# A nanobody at an arginine site on a pentapeptide repeat protein

An arginine stands out on one strand of the target, a bacterial pentapeptide repeat protein. The starting nanobody surrounds it, with side chains resting against it and CDR3 holding it by hydrogen bonds.

Target sequence: MMTYFIDNYPEEEYRAQTFEQLTIQAEQITHKTLDECVFQECTFQETRFHGCRFLHCTFKHCDFQLISVKDCTFMNARFEDSRVIGVNWIEASWPARGLLNSLHFVRCVLNHSTFMGLPLKKATFQACLAKDVDFTEANLTQADCTNTDFSQSRFFHTNLTQADFSRARNYAIAAHLNTLKKTKFSLPDAMALLYSLDIMLNE

Starting nanobody: QVQLVESGGGLVQAGGSLRLSCAASGITGPLFYMAWYRQDPGKQRALVARIYLDGAPRYDDSVKGRFTISRDNAKNTVHLQMNSLKPEDTAVYYCNALAWDSNDNYWGQGTQVTVSS

This is the structural model for those sequences.
């Protein structure tokens, strides 16, 4: 059953609230501050979040379809077991120096999203499906990218210093076009780093 | 071609039990959830129970404690154990599944459950 969020949640601020089983379609949700809130089993279809603040929030078993996050703030926002497909994260508000631990995705689908140019130091992209995701010019210093499938994702001028790609797969990272200082990888998938060098690998 | 095939519906006396089953074929990837919906004449389909890929279940309040949903991810099957059935549970029950990595949303053709007094 579809409902309007504003009809049931008219306040501007919510703290430590659990939102369960919401289905929101084609609504603009503006200027909400959600602090230590938990969203469980919610579906947001064509939902336009504008100027909202998500502080220490957890989203579990949620489905985000065609959402907008224009001018939203994310601080320690955690997405678990969720579909977060086609999100343009660039539209959100990001401080110039970046906040540490802004976004965490665990066991999520992030297909067709963009994080281009974003300050995502210590972000988490753990055990995700990240097909066709743009990380061009992102700062992923110390990010946890373990166990994630990066098929068709773009890494160009991306800072991967001390990022962890252990057990990640299907990535195409040109070593000379990205920053790889103490970046962790697993064999055999790390052989992909050599493909950008136009070399022949013999057994 | 994806197909969802329900079975296990039928006629049962109040207080009885039924077990609905649904098998999904033609699936090439994981399913975000599998679910059972019901439809009463002239109304929209309503969620009865849903089970996510990690096994976490969700129930409509009207069936909590009486119905149990389960799934087998290897076989892409979902079951609904319906205990303590009431005449109000009479409806057509539909199997539903949502793909993990796309917006593909699949529906079965439905199975009738009739609970007599």
């Amino acid at each position: 059953m579809m409902t309007y969020f504003i009809d049931n949640y008219p306040e501007e601020e919510y703290r430590a609230q659990t939102f369960e089983q919401l289905t929101i379609q084609a609504e603009q949700i503006t200027h909400k501050t959600l602090d230590e809130c938990v969203f469980q089993e919610c579906t947001f279809q064509e939902t336009r979040f504008h100027g909202c603040r998500f502080l220490h929030c957890t989203f579990k078993h949620c489905d985000f379809q065609l959402i907008s996050v224009k001018d939203c703030t994310f601080m320690n926002a955690r997405f678990e077991d969720s579909r977060v497909i086609g999100v343009n994260w660039i539209e959100a508000s990001w401080p110039a120096r970046g906040l540490l631990n802004s976004l965490h995705f665990v066991r999520c689908v992030l297909n067709h999203s963009t994080f281009m140019g974003l300050p995502l130091k210590k972000a988490t992209f753990q055990a995700c499906l990240a097909k066709d995701v743009d990380f061009t010019e992102a700062n992923l210093t110390q990010a946890d990218c373990t166990n994630t499938d990066f098929s068709q994702s773009r890494f160009f001028h991306t800072n991967l210093t001390q990022a962890d790609f252990s057990r990640a797969r299907n990535y195409a990272i040109a070593a000379h076009l990205n920053t790889l200082k103490k970046t962790k990888f697993s064999l055999p998938d790390a052989m992909a780093l050599l493909y950008s060098l136009d070399i022949m690998l013999n057994e | 071609q994806v197909q969802l095939v329900e079975s296990g519906g039928g006629l049962v006396q109040a207080g009885g039990s039924l077990r609905l089953s649904c098998a999904a074929s033609g699936i090439t990837g994981p399913l975000f959830y599998m679910a059972w919906y019901r439809q009463d004449p002239g109304k929209q389909r309503a969620l009865v129970a849903r089970i996510y890929l990690d096994g976490a279940p969700r129930y409509d309040d009207s069936v909590k404690g009486r119905f149990t949903i389960s799934r087998d991810n290897a076989k892409n099957t979902v079951h609904l154990q319906m205990n303590s059935l009431k005449p109000e549970d009479t409806a057509v029950y539909y199997c539903n599944a949502l793909a993990w990595d796309s917006n593909d949303n699949y529906w079965g053709q439905g199975t009738q459950v009739t609970v007599s007094s």

This arginine is the target's R83. Nearby, the target's H61 meets both CDR1 and CDR2, while its Q21 and E41 face CDR2. Numbering runs sequentially along each chain and follows no antibody scheme. All structures and all gains or losses in binding are computed, with no measurement to confirm them. Each variant makes one swap in the reference, the best design so far.

## The aromatic residues beside the target's H61

The first variant swaps F to L at position 32 in CDR1, where the ring lies against the target's H61 and R83. Predicted affinity is far lower. The complex has no reliable modelled arrangement, so new contacts cannot be assigned. Since leucine is also hydrophobic, the likely loss is the broad, flat ring.

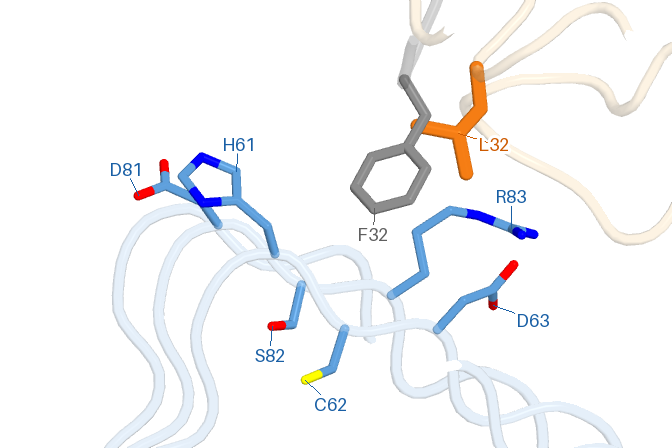
F to L at position 32 near target residues including H61, D81 and R83, with the old side chain gray, the new one orange and the target's residues blue. Each close-up shows one of several predicted models, with close polar atoms joined by dashes; some don't hold up in repeat predictions, and the text doesn't count them.

In CDR2, Y52 rests on the target's E41 and H61, and the swap is Y to K at position 52. The variant ranks far lower and cannot be placed with confidence. Lysine could in principle pair with E41, but a flexible charged chain appears to be a poor substitute for an aromatic face.

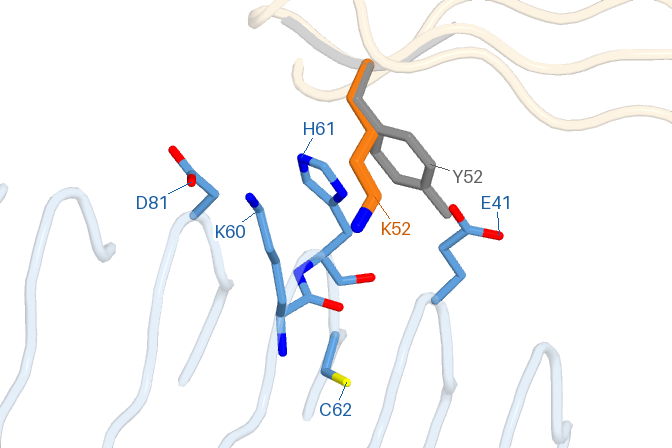
Y to K at position 52, overlaid on the reference pose, with the target's E41, K60 and H61.

## The polar contacts

The binder's S102, in CDR3, forms a backbone hydrogen bond with the target's R83. With S to D at position 102, the modelled interaction gets weaker. The backbone bond survives, but no salt bridge to the arginine appears. The carboxylate may give up some hydration without gaining a partner.

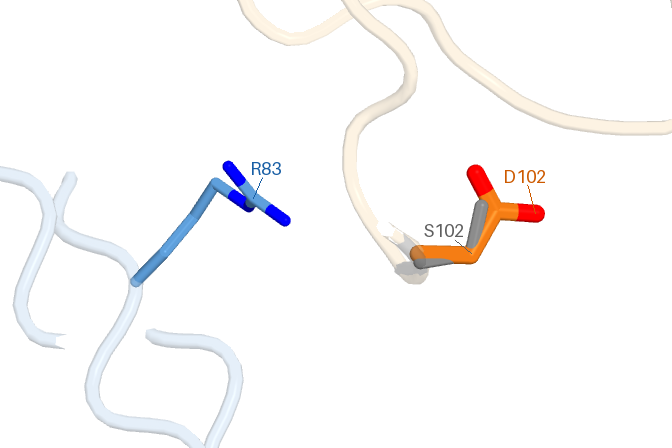
S to D at position 102, beside the target's R83.

S to E at position 102 puts a longer acid at the same backbone contact. This variant also ranks lower. The bond to R83 persists, and the binder's D101 gains a backbone hydrogen bond to the target's N111. Even with more reach, the acid forms no salt bridge, which suggests that negative charge here is poorly placed to use the arginine.

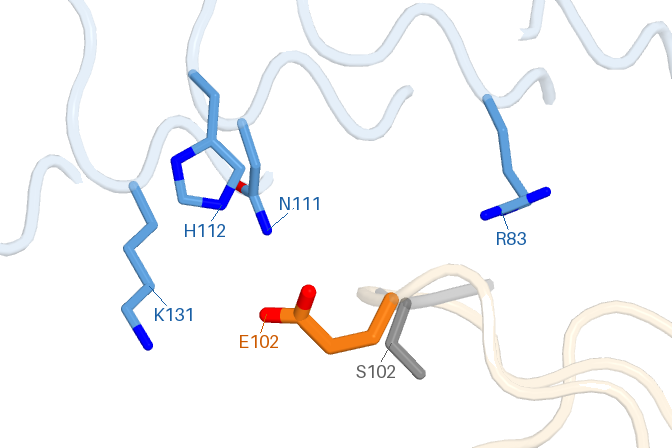
S to E at position 102, with the target's R83, N111, H112 and K131.

Back in CDR2, R to Q at position 58 replaces a side chain lying along the target's Q21 and E41. Predicted affinity drops sharply, and no dependable pose emerges. Glutamine can still form hydrogen bonds, so losing a positive charge beside E41 is a plausible part of the cost.

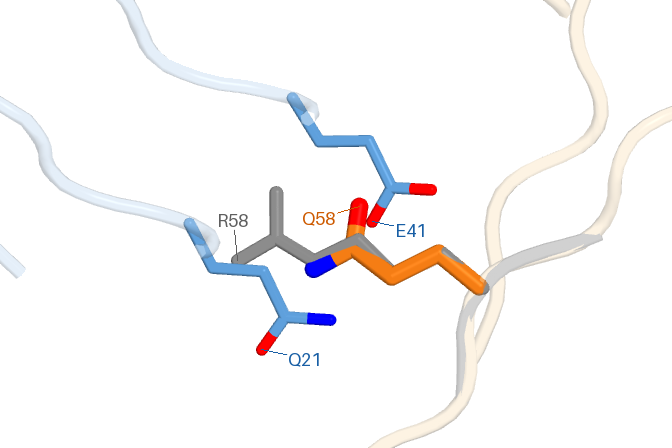
R to Q at position 58, overlaid on the reference pose, with the target's Q21 and E41.

The binder's N103 hydrogen-bonds to the target's R83. Swapping N to Y at position 103 leaves the ranking about level, and the starting design remains the reference. Tyrosine leans on the target's Q65 in place of that bond, while the binder's W100 loses its backbone bond to R83. The new packing may roughly offset the lost polar contacts.

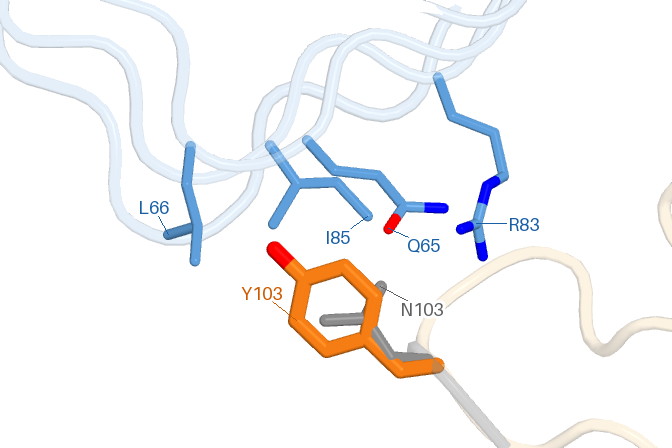
N to Y at position 103, with the target's Q65, L66, R83 and I85.

## From the target's V109 to its H61

The binder's W100 spreads over the target's D81, S82, R83, R107, C108 and V109, and makes a backbone hydrogen bond to R83. With W to L at position 100, predicted affinity is higher, and this variant becomes the reference. Leucine keeps the backbone bond and packs against V109, while the binder's F32 gains contact with the target's S82. A smaller hydrophobic residue may let the neighbouring loops settle better, even though it touches less of the target itself.

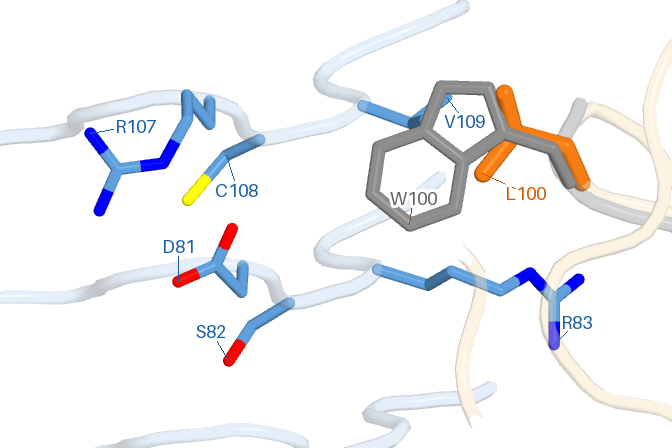
W to L at position 100, with the target's D81 to R83 and R107 to C108 and V109.

L to P at position 100 alters the residue that now touches V109 and bonds to R83. The modelled interaction gets much weaker, leaving no trustworthy placement. Proline lacks an amide hydrogen and restricts the main chain, either of which could disrupt the backbone bond.

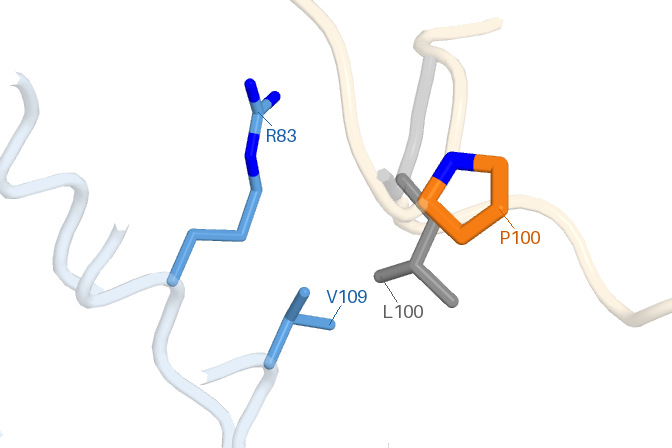
L to P at position 100, with the target's R83 and V109.

The binder's D54 touches and hydrogen-bonds to the target's H61, but lies near the like charge of the target's D81. The swap D to Y at position 54 is expected to hurt badly. With the pose uncertain, one can only infer that the bond to H61 outweighs any repulsion, or that tyrosine is too bulky here.

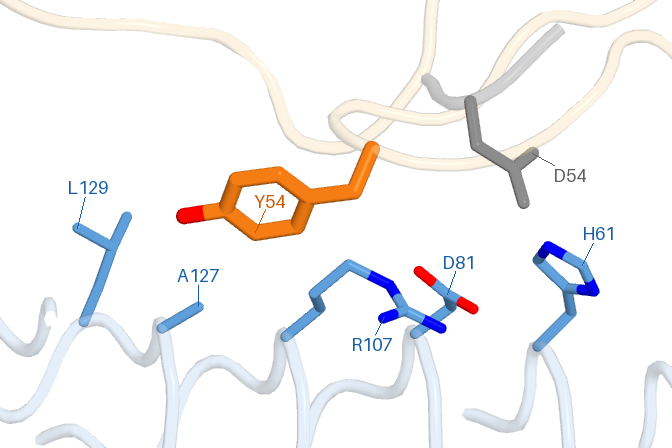
D to Y at position 54, with target residues including H61, D81 and R107.

L to M at position 100 offers an unbranched hydrophobic chain where leucine meets the target's V109 and R83. It ranks lower, so leucine stays. Methionine makes the same packing contact and backbone bond, and the contacts therefore do not explain the difference. Its more flexible chain may cost more to hold in place.

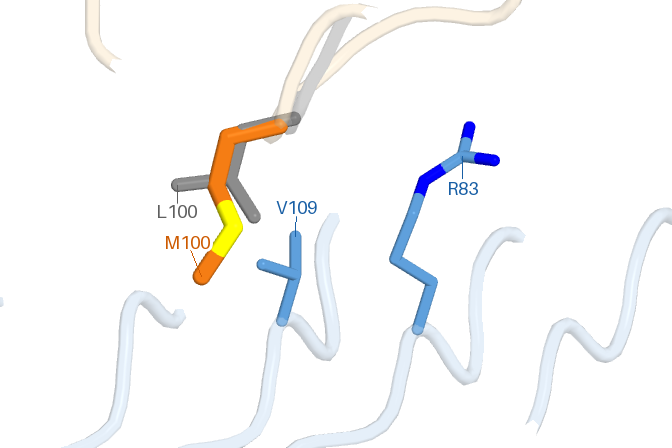
L to M at position 100, with the target's R83 and V109.

Y to Q at position 52 exchanges the ring on the target's E41 and H61 for a neutral amide. Predicted affinity is much lower, and the binder finds no well-defined position. Because a neutral chain fares like lysine, the missing ring is a likelier cause than charge.

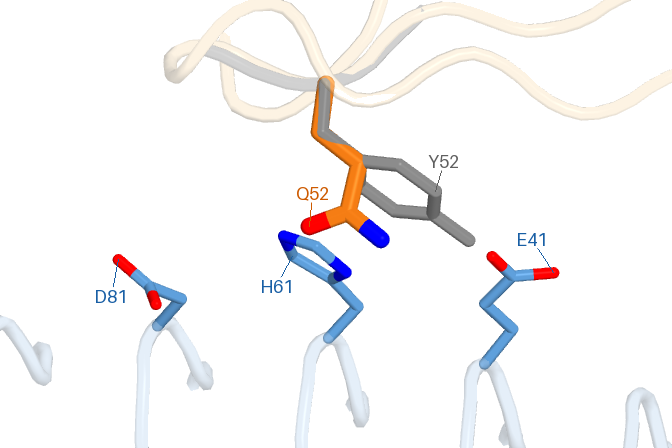
Y to Q at position 52, overlaid on the reference pose, with the target's E41, H61 and D81.

## The aromatic contacts and their surroundings

L31 in CDR1 has no consistent contact with the target. The variant with L to F at position 31 ranks higher and becomes the reference, carrying L100 with it. Phenylalanine makes no consistent contact either, so the interface offers no direct explanation. An effect on the shape of the loop bearing F32 is possible.

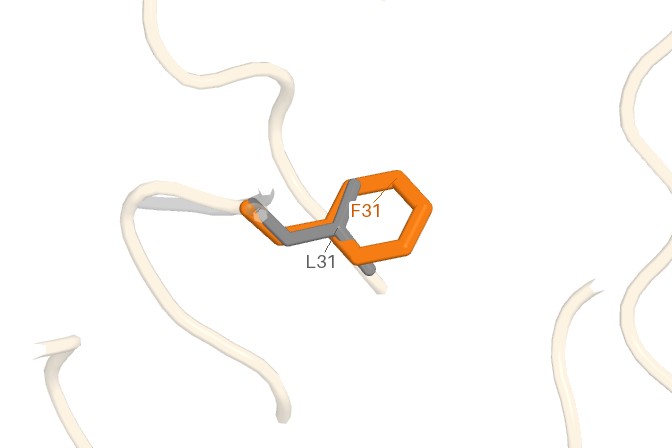
L to F at position 31, with no target residue near enough to be drawn.

Y to W at position 52 sets a larger ring system where tyrosine meets the target's E41 and H61. The modelled interaction gets stronger, and W52 joins F31 and L100 in the reference. Tryptophan keeps both partners. Elsewhere, the binder's F32 gains the target's D81, and the binder's L100 loses a contact with the target's L129. A broader aromatic face probably covers the histidine and the glutamate's carbon chain more fully.

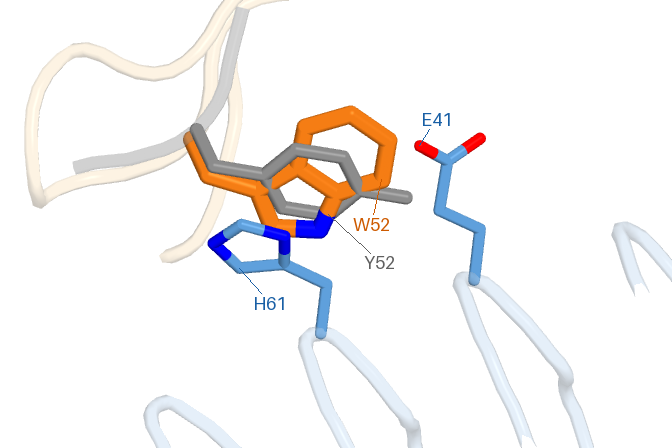
Y to W at position 52, with the target's E41 and H61.

In CDR3, A99 only grazes the target's R83. A to G at position 99 makes no appreciable difference to predicted affinity and is not kept. Glycine is just as marginal a contact, suggesting that the methyl group contributes little.

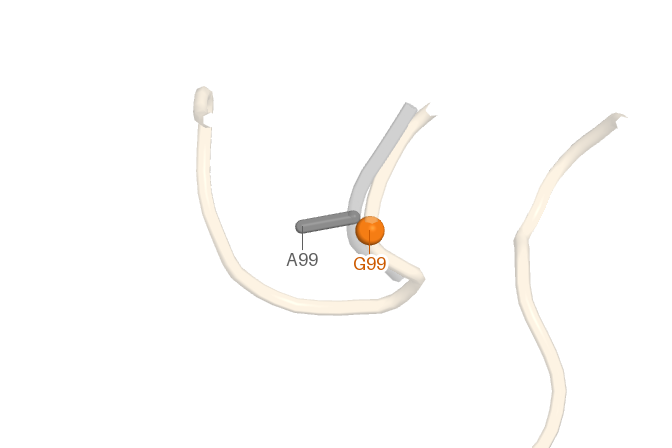
A to G at position 99, with no target residue close enough to appear.

W to I at position 52 replaces the indole on the target's E41 and H61 with a branched aliphatic chain. The variant ranks far below the reference and has no convincing pose. Hydrophobicity alone seems insufficient: of the residues tried here, only the aromatic ones support the modelled complex.

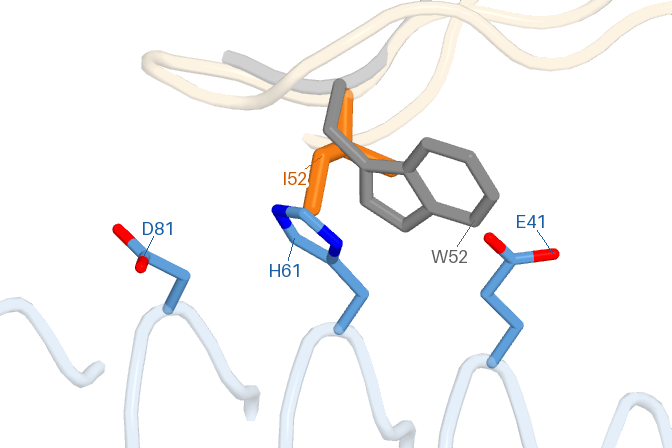
W to I at position 52, overlaid on the reference pose, with the target's E41, H61 and D81.

The binder's F32 now lies across the target's D81, S82 and R83. After F to Q at position 32, predicted affinity is far lower. Glutamine still touches R83 and hydrogen-bonds to the backbone of D81. The binder's D101 picks up the target's L129, while the binder's N103 loses its packing against the target's Q65. As with leucine, the missing ring is the likely cause, and a new hydrogen bond does not make up for it.

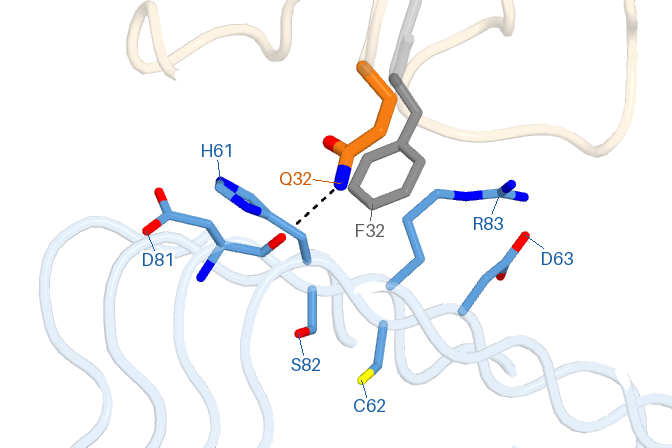
F to Q at position 32, with target residues including H61, D81, S82 and R83.

## The CDR2 edge

The binder's A56 makes only glancing contact with the target's H61. With A to N at position 56, the ranking is essentially unchanged, and alanine stays. Asparagine does pack against H61, but the cost of partly shielding its amide from water may cancel any benefit.

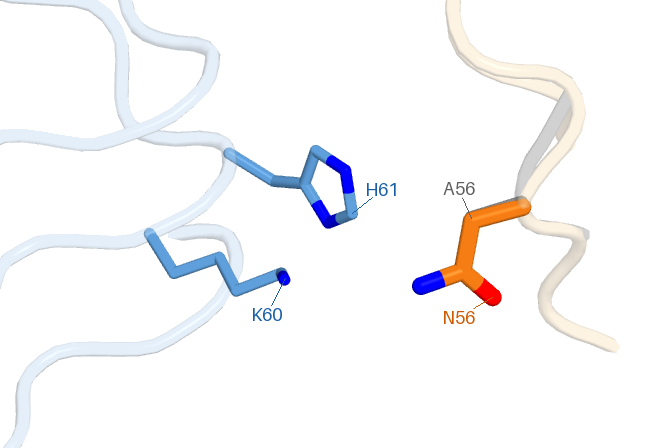
A to N at position 56, with the target's K60 and H61.

In the current reference, the binder's R58 lies against the target's Q21 and E41, with a hydrogen bond to the first and a salt bridge to the second. R to S at position 58 weakens the modelled interaction. Serine hydrogen-bonds to both residues but loses the packing and the salt bridge, which probably accounts for the drop. The contacts do not explain why it costs less than glutamine, and the two swaps are made in different references.

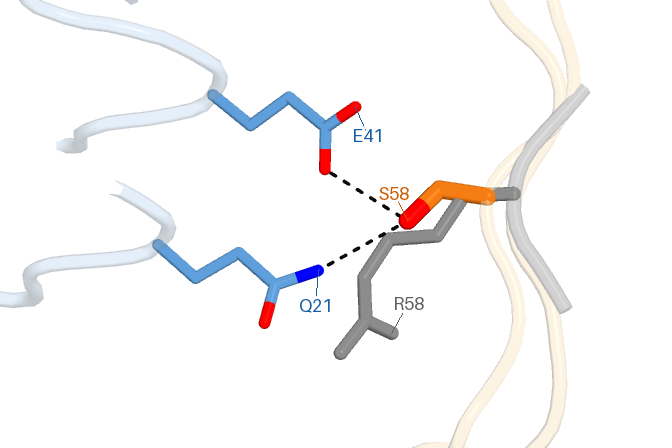
R to S at position 58, with the target's Q21 and E41.

## The interface as a whole

The best design combines L to F at position 31, Y to W at position 52 and W to L at position 100. It ranks far higher than the starting nanobody, and its interface is predicted with confidence.

Final nanobody: QVQLVESGGGLVQAGGSLRLSCAASGITGPFFYMAWYRQDPGKQRALVARIWLDGAPRYDDSVKGRFTISRDNAKNTVHLQMNSLKPEDTAVYYCNALALDSNDNYWGQGTQVTVSS

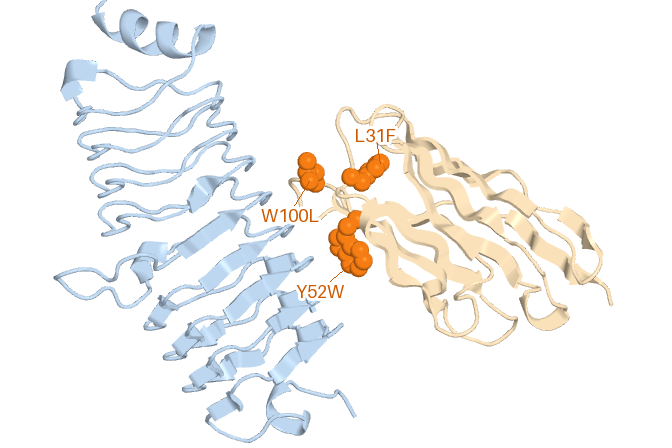
The whole final complex, with the target pale blue, the binder pale orange and the side chains that differ from the start as orange spheres.

The predictions favor aromatic residues at binder positions 32 and 52: phenylalanine over the target's D81, S82 and R83, and tryptophan, ahead of tyrosine, over its E41 and H61. Every non-aromatic replacement tried at either position is expected to hurt severely. In CDR2 they also favor aspartate at 54, hydrogen-bonded to H61, and arginine at 58, paired with E41 and bonded to Q21.

Around the target's R83, the preferred CDR3 provides packing from L98, backbone hydrogen bonds from positions 100 and 102, and a hydrogen bond from N103. Leucine at 100, against the target's V109, ranks above tryptophan and methionine. Phenylalanine at 31 is expected to help without steady target contact, while the swaps tried at 56, 99 and 103 are about neutral.

The changes to avoid, on these predictions, are removing the ring at 32 or 52, giving up the arginine at 58, and placing tyrosine at 54, proline at 100 or an acid at 102.